# Mutating a nanobody against a bacterial SnoaL-like protein

A phenylalanine on the target's first helix stood at the heart of the site, its aromatic ring flanked by polar and charged side chains. The target was a bacterial SnoaL-like domain-containing protein, and the binder was a nanobody. Nothing was measured at the bench: all structures and outcomes came from computation.

Target sequence: MKRKEFIRQLLRCVDARDAGTFLAFLSNDVTFRFGNSEAVRGKAEVHTVVDLFFQSIRSLRHDILEQWEQGDASICHGLVTYTRVDSSTLTVPFANIFNFKDELISEYYIFADVSELHKAPQLAHPTK

Starting nanobody: EVQLVESGGGLVQAGGSLRLSCVASGISLLSYHLAWYRQPPGNERDWVATITSKSTELADSVKGRFTVSRDNAKNTLYLQMNSLEPEDTATYYCWDIEYNIWGQGTLVTVSS

A model of the two together, with the target as the first chain:
Amino acid sequence: MKRKEFIRQLLRCVDARDAGTFLAFLSNDVTFRFGNSEAVRGKAEVHTVVDLFFQSIRSLRHDILEQWEQGDASICHGLVTYTRVDSSTLTVPFANIFNFKDELISEYYIFADVSELHKAPQLAHPTK
Amino acid sequence: EVQLVESGGGLVQAGGSLRLSCVASGISLLSYHLAWYRQPPGNERDWVATITSKSTELADSVKGRFTVSRDNAKNTLYLQMNSLEPEDTATYYCWDIEYNIWGQGTLVTVSS
């Protein structure tokens, strides 16, 4: 389905940490929520929060396991692997719910437990 | 083999107009999601516009001055730029989202 490919391309842009190209997938009035964070509205606000998140990690990669569509809703789930700035990794399950308006994403909800992603500043000395 | 080629850039005075073209080869621009981006000198790429089969969305900074269209018979995406300002100076790129193909860009310079 073309909508499934559109979402795969979206996640490729996210995995490239390209917050600018990510915006082309969204409606101007998008609502976006990442995990337990408060939802934000509008492309400028989304760009800001996504760019800050990308700055906090070295890289990420989504592995989509399944995708579903019903009407203007799309869901995907799988595993996301984050590489921290210290090169350690965290792999967690994720699910995304998308709602479309005029073939653009108008609602984008990310469900993933990233509570272990950002630990306190490194307590172990690198020479240990 | 699959390429997008932008053209129509150049030097123009503030208040002027330009029409950019993006011609596809090796694919049909009947795909549903096309975009224009611009990269000002020394800056990151900025989103300008997205065209779907149902709508066109424009960045707030260009609303009312720019319009986007496509001509499927010529396999071409257009960006009509009116009332140009020096802040519009950038290299303009077209992007086919589903194929993830970018053009090489066309430079627009707006002088005061």

Residues are numbered sequentially along each chain, without an antibody numbering scheme. At the start, the binder's H33 and I97 lay against that phenylalanine, F6. The binder's Y37, W47, W95 and I97 covered a helical patch around target T21, A24 and F25, while its CDR2 reached the loops bearing target N28, D102 and E103. Each design was made from the best one so far, the template, and compared with it. All mutations were in the binder.

## H33R+S53R+L58Y

Computed binding went down sharply with H33R+S53R+L58Y, and the template was retained. In CDR1, H33 had rested on target F6 and hydrogen-bonded to the backbone of E103. In CDR2, S53 had grazed target E103, and the backbone of L58 had bonded to N28. The mutant had no reliable pose. A long, charged arginine may have been a poor substitute for the compact H33 ring, but this design could not separate the mutations.

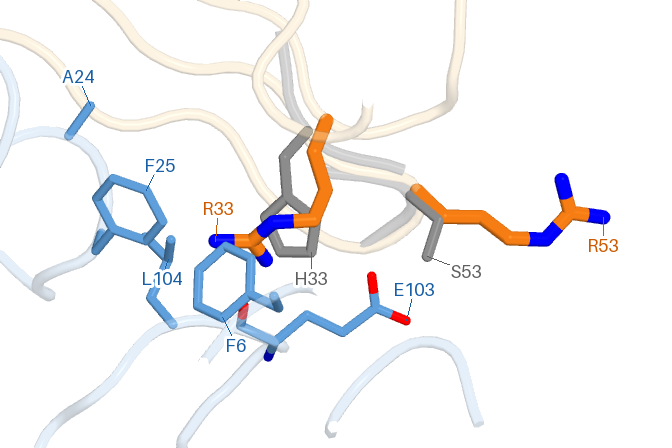
H33R and S53R laid onto the template's pose near target F6 and E103, with old side chains in gray, new ones in orange and target residues in blue. Dashes in these pictures mark polar contacts in a single prediction; the discussion ignores those that don't recur across predictions.

## H33F+S55V+I97V

H33F+S55V+I97V was computed to be strongly unfavorable and was discarded. No convincing complex emerged. Phenylalanine kept a ring at position 33 but had no side-chain hydrogen bond to offer the target backbone. Valine shortened the CDR3 side chain that had fitted against target F6, A24 and F25, while S55 had only brushed D102. Either lost hydrogen bonding or looser packing could have contributed.

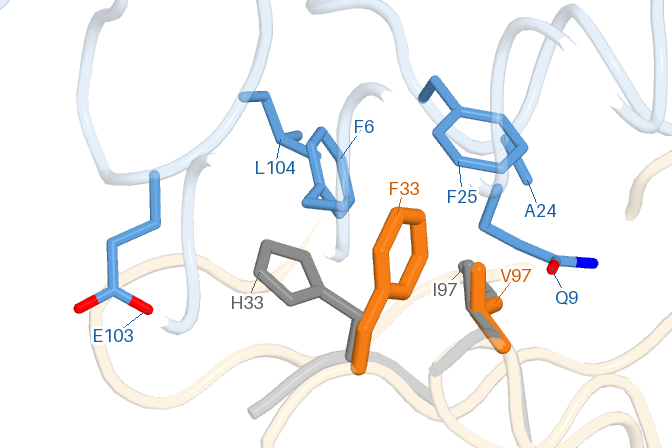
H33F and I97V laid onto the template's pose beside target F6, A24, F25 and E103.

## S31D

With S31D, computed binding went up, and this design became the template. S31 in CDR1 had made no lasting contact, whereas D31 hydrogen-bonded through its backbone to target K2. The binder's E98 also settled against target E5 and F6. Since the new bond did not use the carboxylate, the aspartate may have acted indirectly, positioning the loop or making the surface near the lysine more negative.

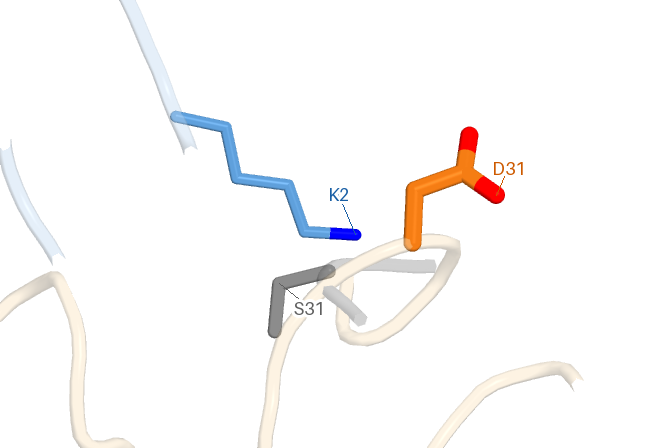
S31D beside target K2, with the old binder laid onto the new pose.

## Y32D+W95H+I97L

Y32D+W95H+I97L was expected to help binding, and all three mutations were carried forward. Y32 in CDR1 had by then made only glancing contact with target K2, but D32 formed a salt bridge with it. In CDR3, L97 covered target F6, A24 and F25 as isoleucine had. H95 barely reached target T21, giving up the tryptophan's broad contact with C13, T21, A24 and F25.

The binder's Y37 also lost its contacts with target G20, and S53 lost a hydrogen bond to E103. The salt bridge was a plausible reason for a gain despite these losses, although no mutation was tested alone.

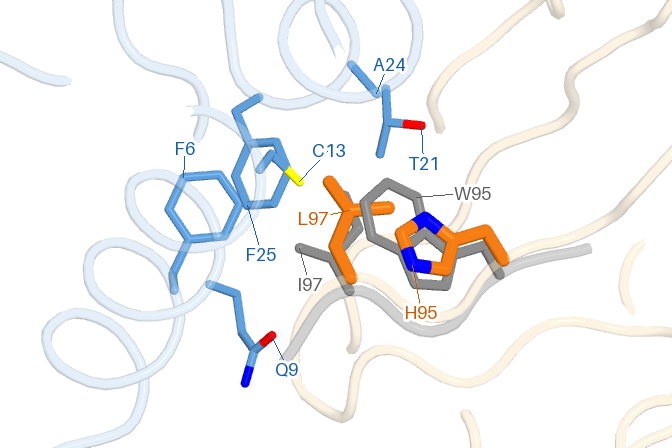
I97L and W95H against target F6, C13, T21, A24 and F25.

## L58M

L58M left computed binding about level and was not adopted. Both leucine and methionine bonded to target N28 through the backbone, which probably explained why this exchange of hydrophobic CDR2 side chains mattered so little.

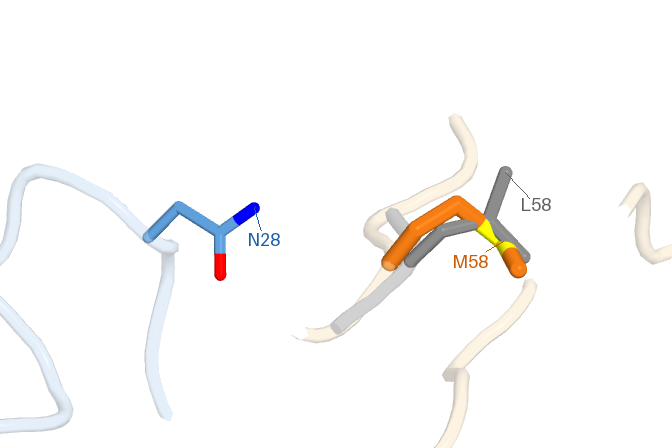
L58M next to target N28.

## T52S+H95L+L97N

A large drop in computed binding followed T52S+H95L+L97N, so the template stood. T52 in CDR2 had bonded to the backbone of target D102 and leaned on E103 and L104, and serine lacked its methyl group. H95 had contributed little contact. Asparagine at 97 brought a polar amide to the position facing nonpolar target F6, A24 and F25. That mismatch was a reasonable suspect, but the model gave no dependable pose in which to check it.

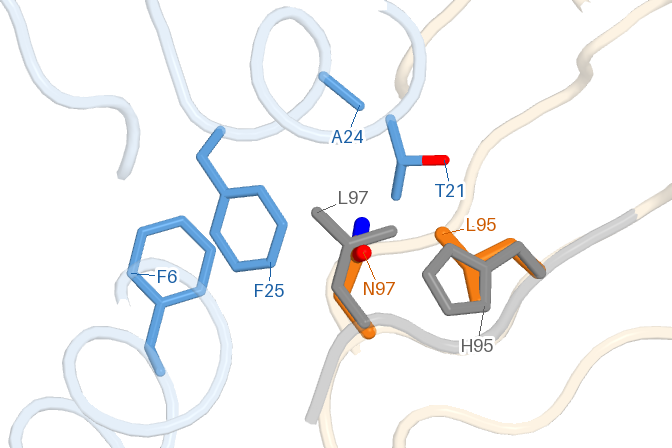
L97N and H95L laid onto the template's pose near target F6, T21, A24 and F25.

## D31E+E98L+N100F

D31E+E98L+N100F was expected to hurt binding badly and was set aside. Position 31 lost its backbone bond to target K2 and merely skimmed E103. In CDR3, E98 had lain against target K2, whereas L98 lay on F6 and made a backbone bond to Q9. F100 covered target Q9, R12 and C13, more than asparagine had reached, and the binder's Y37 regained G20.

However, the salt bridge from binder D32 to target K2 disappeared. The added packing apparently could not make up for releasing the lysine.

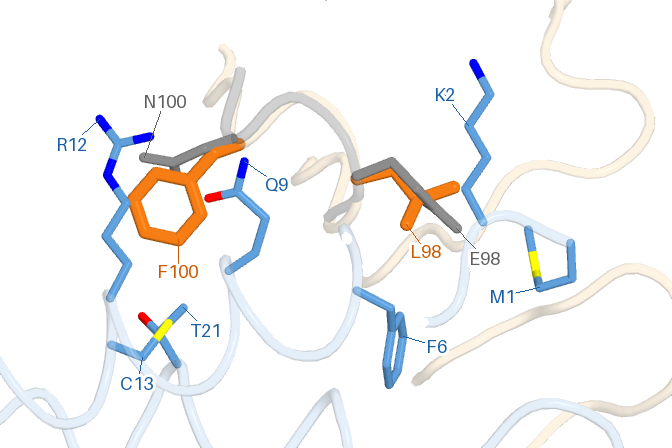
E98L and N100F among target K2, F6, Q9, R12 and C13.

## S53R

On its own, S53R was computed to be roughly neutral, and the template was unchanged. Serine had hardly reached target E103, while arginine lay along it and formed a salt bridge. Exposed ion pairs often gain little once the loss of water and side-chain freedom is paid for, which may have applied here. The result also suggested that S53R alone had not caused the decline of H33R+S53R+L58Y.

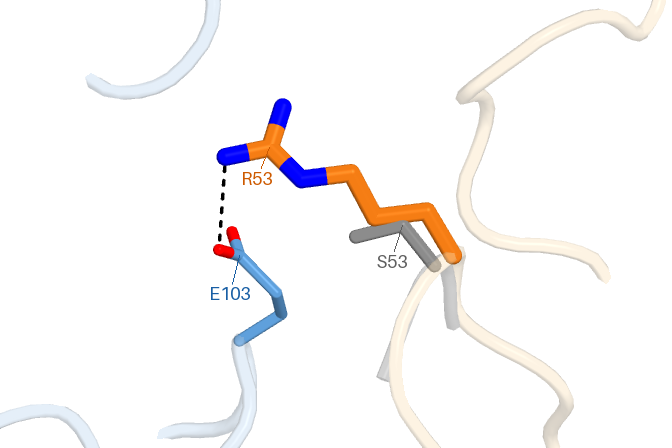
S53R beside target E103.

## S55R+L97I+E98L

Computed binding fell steeply for S55R+L97I+E98L, which was dropped. S55 in this template had hydrogen-bonded to the backbone of target D102. R55 traded that bond for a salt bridge with D102, but came close to the like charge of target K101. I97 kept target A24 and F25 but lost F6, and position 98 shifted from K2 to F6.

The binder's T50 lost its bond to the backbone of target A24, and D32 again lost its bridge to K2. Isoleucine had served at 97 in earlier templates, so it seemed unlikely to explain the whole decline.

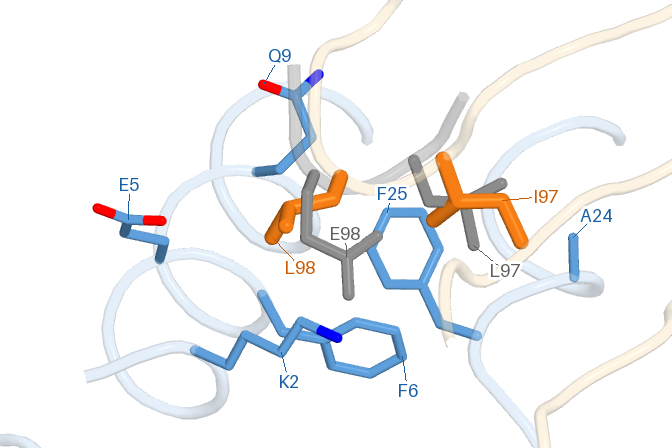
L97I and E98L near target K2, F6, A24 and F25.

## E57S+E98A+N100L

The combination E57S+E98A+N100L was computed to be highly unfavorable and went no further. E57 in CDR2 had stretched across target S27, N28 and L104 and bonded to the N28 backbone. The shorter serine made only faint contacts. A98 left target K2 for M1 and a backbone bond to Q9, while L100 covered Q9, R12 and C13.

Binder Y37 and S53 gained contacts, but T52 and K54 lost theirs with target D102, and the D32 bridge to K2 broke. That bridge had now vanished in each design with a nonpolar residue at 98, suggesting that an acid there helped hold the lysine in place.

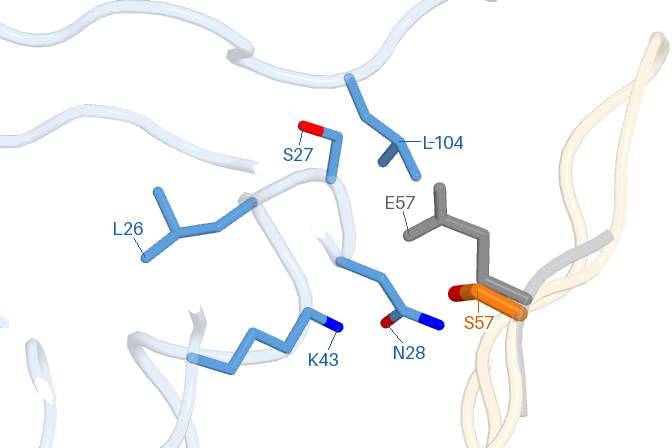
E57S facing target S27, N28, K43 and L104.

## S53V

S53V made no appreciable difference to computed binding and was not kept. Valine, like serine, only grazed target E103. With arginine also neutral, position 53 appeared to be a tolerant spot at the rim of the interface.

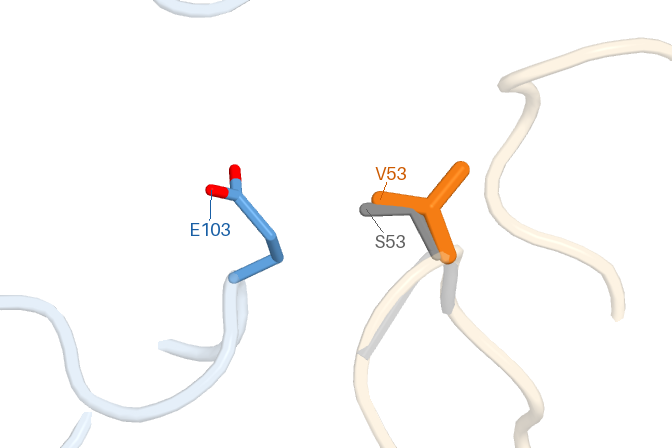
S53V beside target E103.

## N100D

The single mutation N100D sent computed binding far down and was rejected. N100 in CDR3 had only lightly touched target Q9 and R12, yet the mutant could not be placed with confidence. These contacts did not explain the result, since an aspartate might even have paired with the arginine. Adding negative charge to the binder was evidently not favorable everywhere.

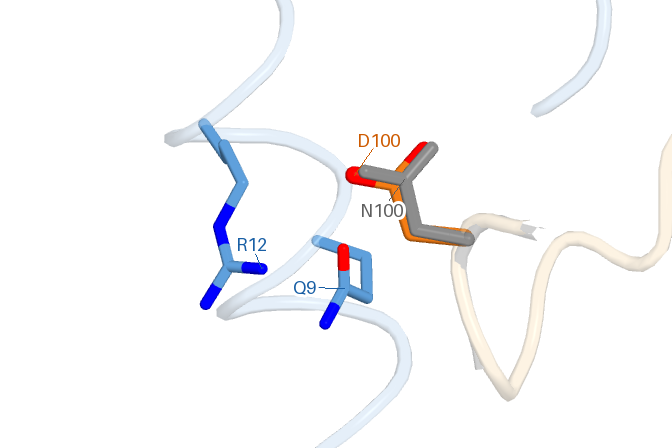
N100D laid onto the template's pose near target Q9 and R12.

## H33P+S55R+E98D

H33P+S55R+E98D was expected to hurt binding severely, and the template remained. No trustworthy pose was found. Proline removed the ring that had lain against target F6 and E103 and bonded to the E103 backbone, and it may also have distorted CDR1. Arginine again replaced the small serine next to target D102. E98D kept the charge beside target K2 on a shorter side chain, and its own effect could not be read from this design.

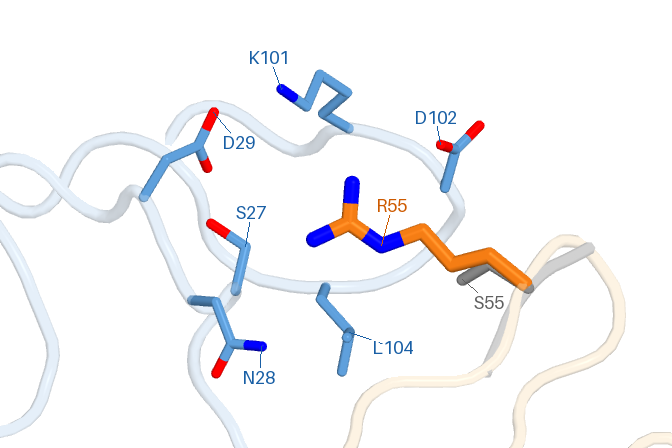
S55R laid onto the template's pose near target K101, D102 and L104.

## D31G+D32L+T52D

For D31G+D32L+T52D, computed binding went down by a wide margin, and none of the mutations was kept. The design, which had no well-defined pose, lacked both CDR1 aspartates that had engaged target K2. It also put a carboxylate where T52 had nestled against acidic target D102 and E103. Lost attraction at one site and new repulsion at the other were both plausible causes.

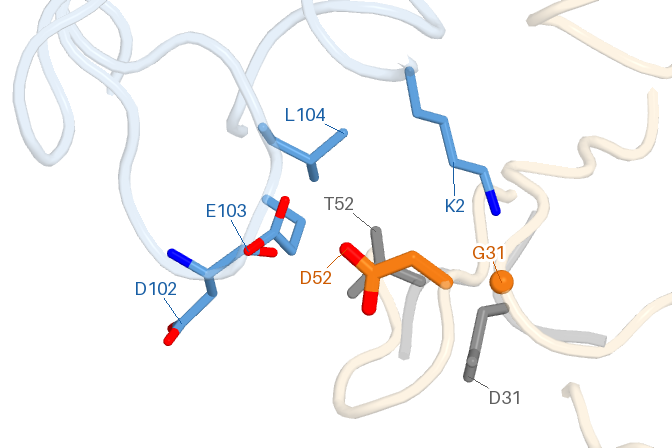
T52D and D31G laid onto the template's pose near target K2, D102, E103 and L104.

## S28D+S53R+E98D

S28D+S53R+E98D was computed to be favorable and became the new template. Binder position 28, in CDR1, made no persistent contact before or after. R53 again bridged to target E103, and binder T50 gained contact with L104. D98 stayed against target K2 and now formed a salt bridge with it, which the longer glutamate had not done.

Because S53R alone had been neutral, E98D was the likeliest source of the gain. An indirect effect of S28D, or cooperation among the mutations, remained possible.

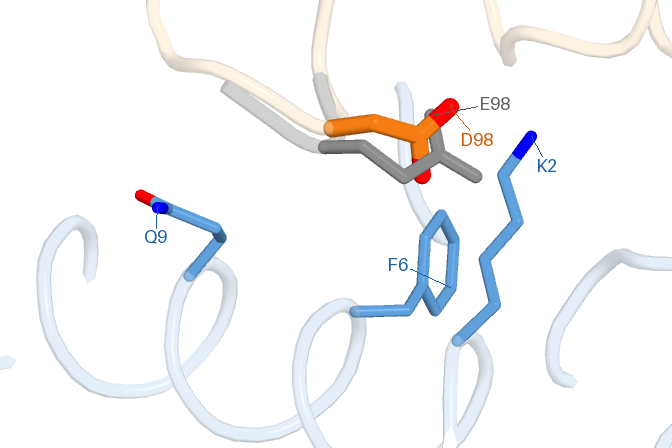
E98D near target K2, F6 and Q9.

## E57L+L97V+D98N

Computed binding dropped heavily with E57L+L97V+D98N, leaving the template in place. Leucine could not reproduce the side-chain hydrogen bonding available to E57 at target N28. Valine offered less bulk against target F6, A24 and F25, and asparagine removed the charge that had paired with K2. With no credible pose, the loss could not be assigned among them.

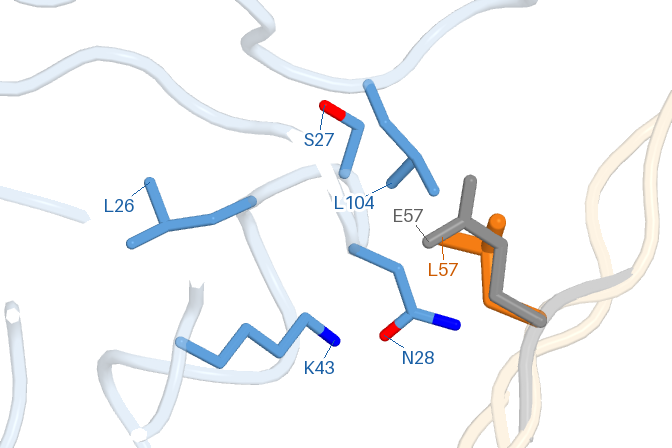
E57L laid onto the template's pose near target S27, N28 and L104.

## T52H+E57M+N100Q

T52H+E57M+N100Q was computed to be very unfavorable and was not taken forward. Its placement on the target was uncertain. Histidine may have crowded the space T52 had occupied by target D102, E103 and L104, and methionine lacked the carboxylate of E57 beside N28. N100 had scarcely met target Q9, but N100D had shown that even this position could be sensitive.

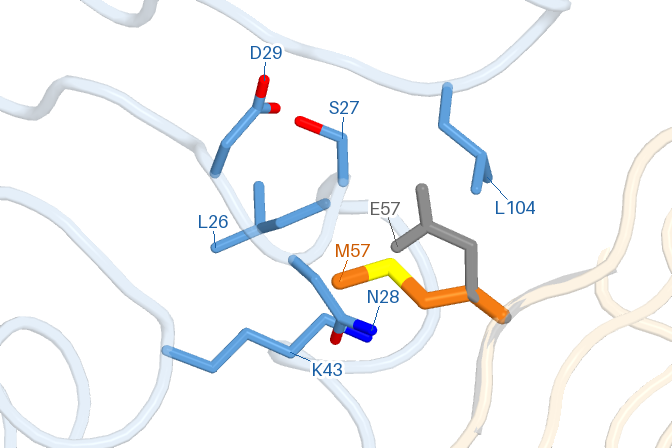
E57M laid onto the template's pose near target S27, N28, K43 and L104.

## What the target wants from a binder

The best design carried S28D+S31D+Y32D+S53R+W95H+I97L+E98D. Its computed binding was far above that of the starting nanobody, and its interface was modelled with confidence.

Best design: EVQLVESGGGLVQAGGSLRLSCVASGIDLLDDHLAWYRQPPGNERDWVATITRKSTELADSVKGRFTVSRDNAKNTLYLQMNSLEPEDTATYYCHDLDYNIWGQGTLVTVSS

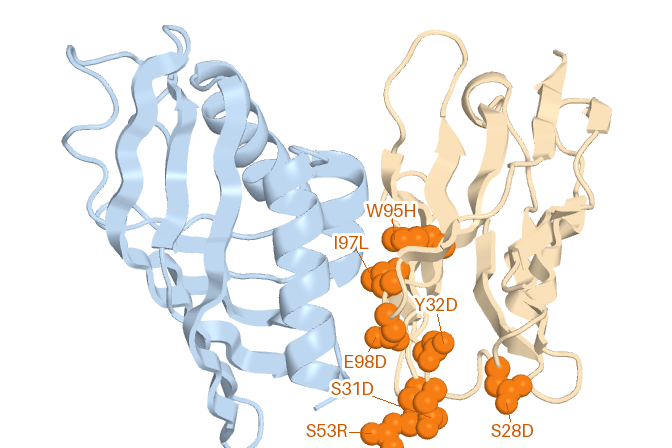
The whole final complex, with the target in pale blue, the binder in pale orange and side chains that differ from the start as orange spheres.

The predictions favored aspartates around target K2, with binder D31 bonding through its backbone and D32 and D98 forming salt bridges. Target F6, A24 and F25 suited a hydrophobic side chain of leucine's size at binder position 97. Beside it, H33 supplied a compact ring able to hydrogen-bond to the target's E103 backbone. The binder's framework residues Y37, W47 and W102 provided aromatic cover around target T21, A24 and K43, while the large ring at 95 appeared dispensable.

In CDR2, the predictions favored small hydroxyl side chains at 52 and 55 against the backbone of target D102, and a long, polar E57 across S27, N28 and L104. T50 bonded to the target's A24 backbone, and K54 paired with E103. Positions 53 and 58 tolerated the single substitutions tried.

The modelled results argued against removing the acids near target K2, even in exchange for more hydrophobic contact, and against aspartate at binder position 100. They also discouraged replacing H33, T52, S55 or E57, or putting a smaller or polar residue at 97, although those warnings rested on designs with several mutations at once.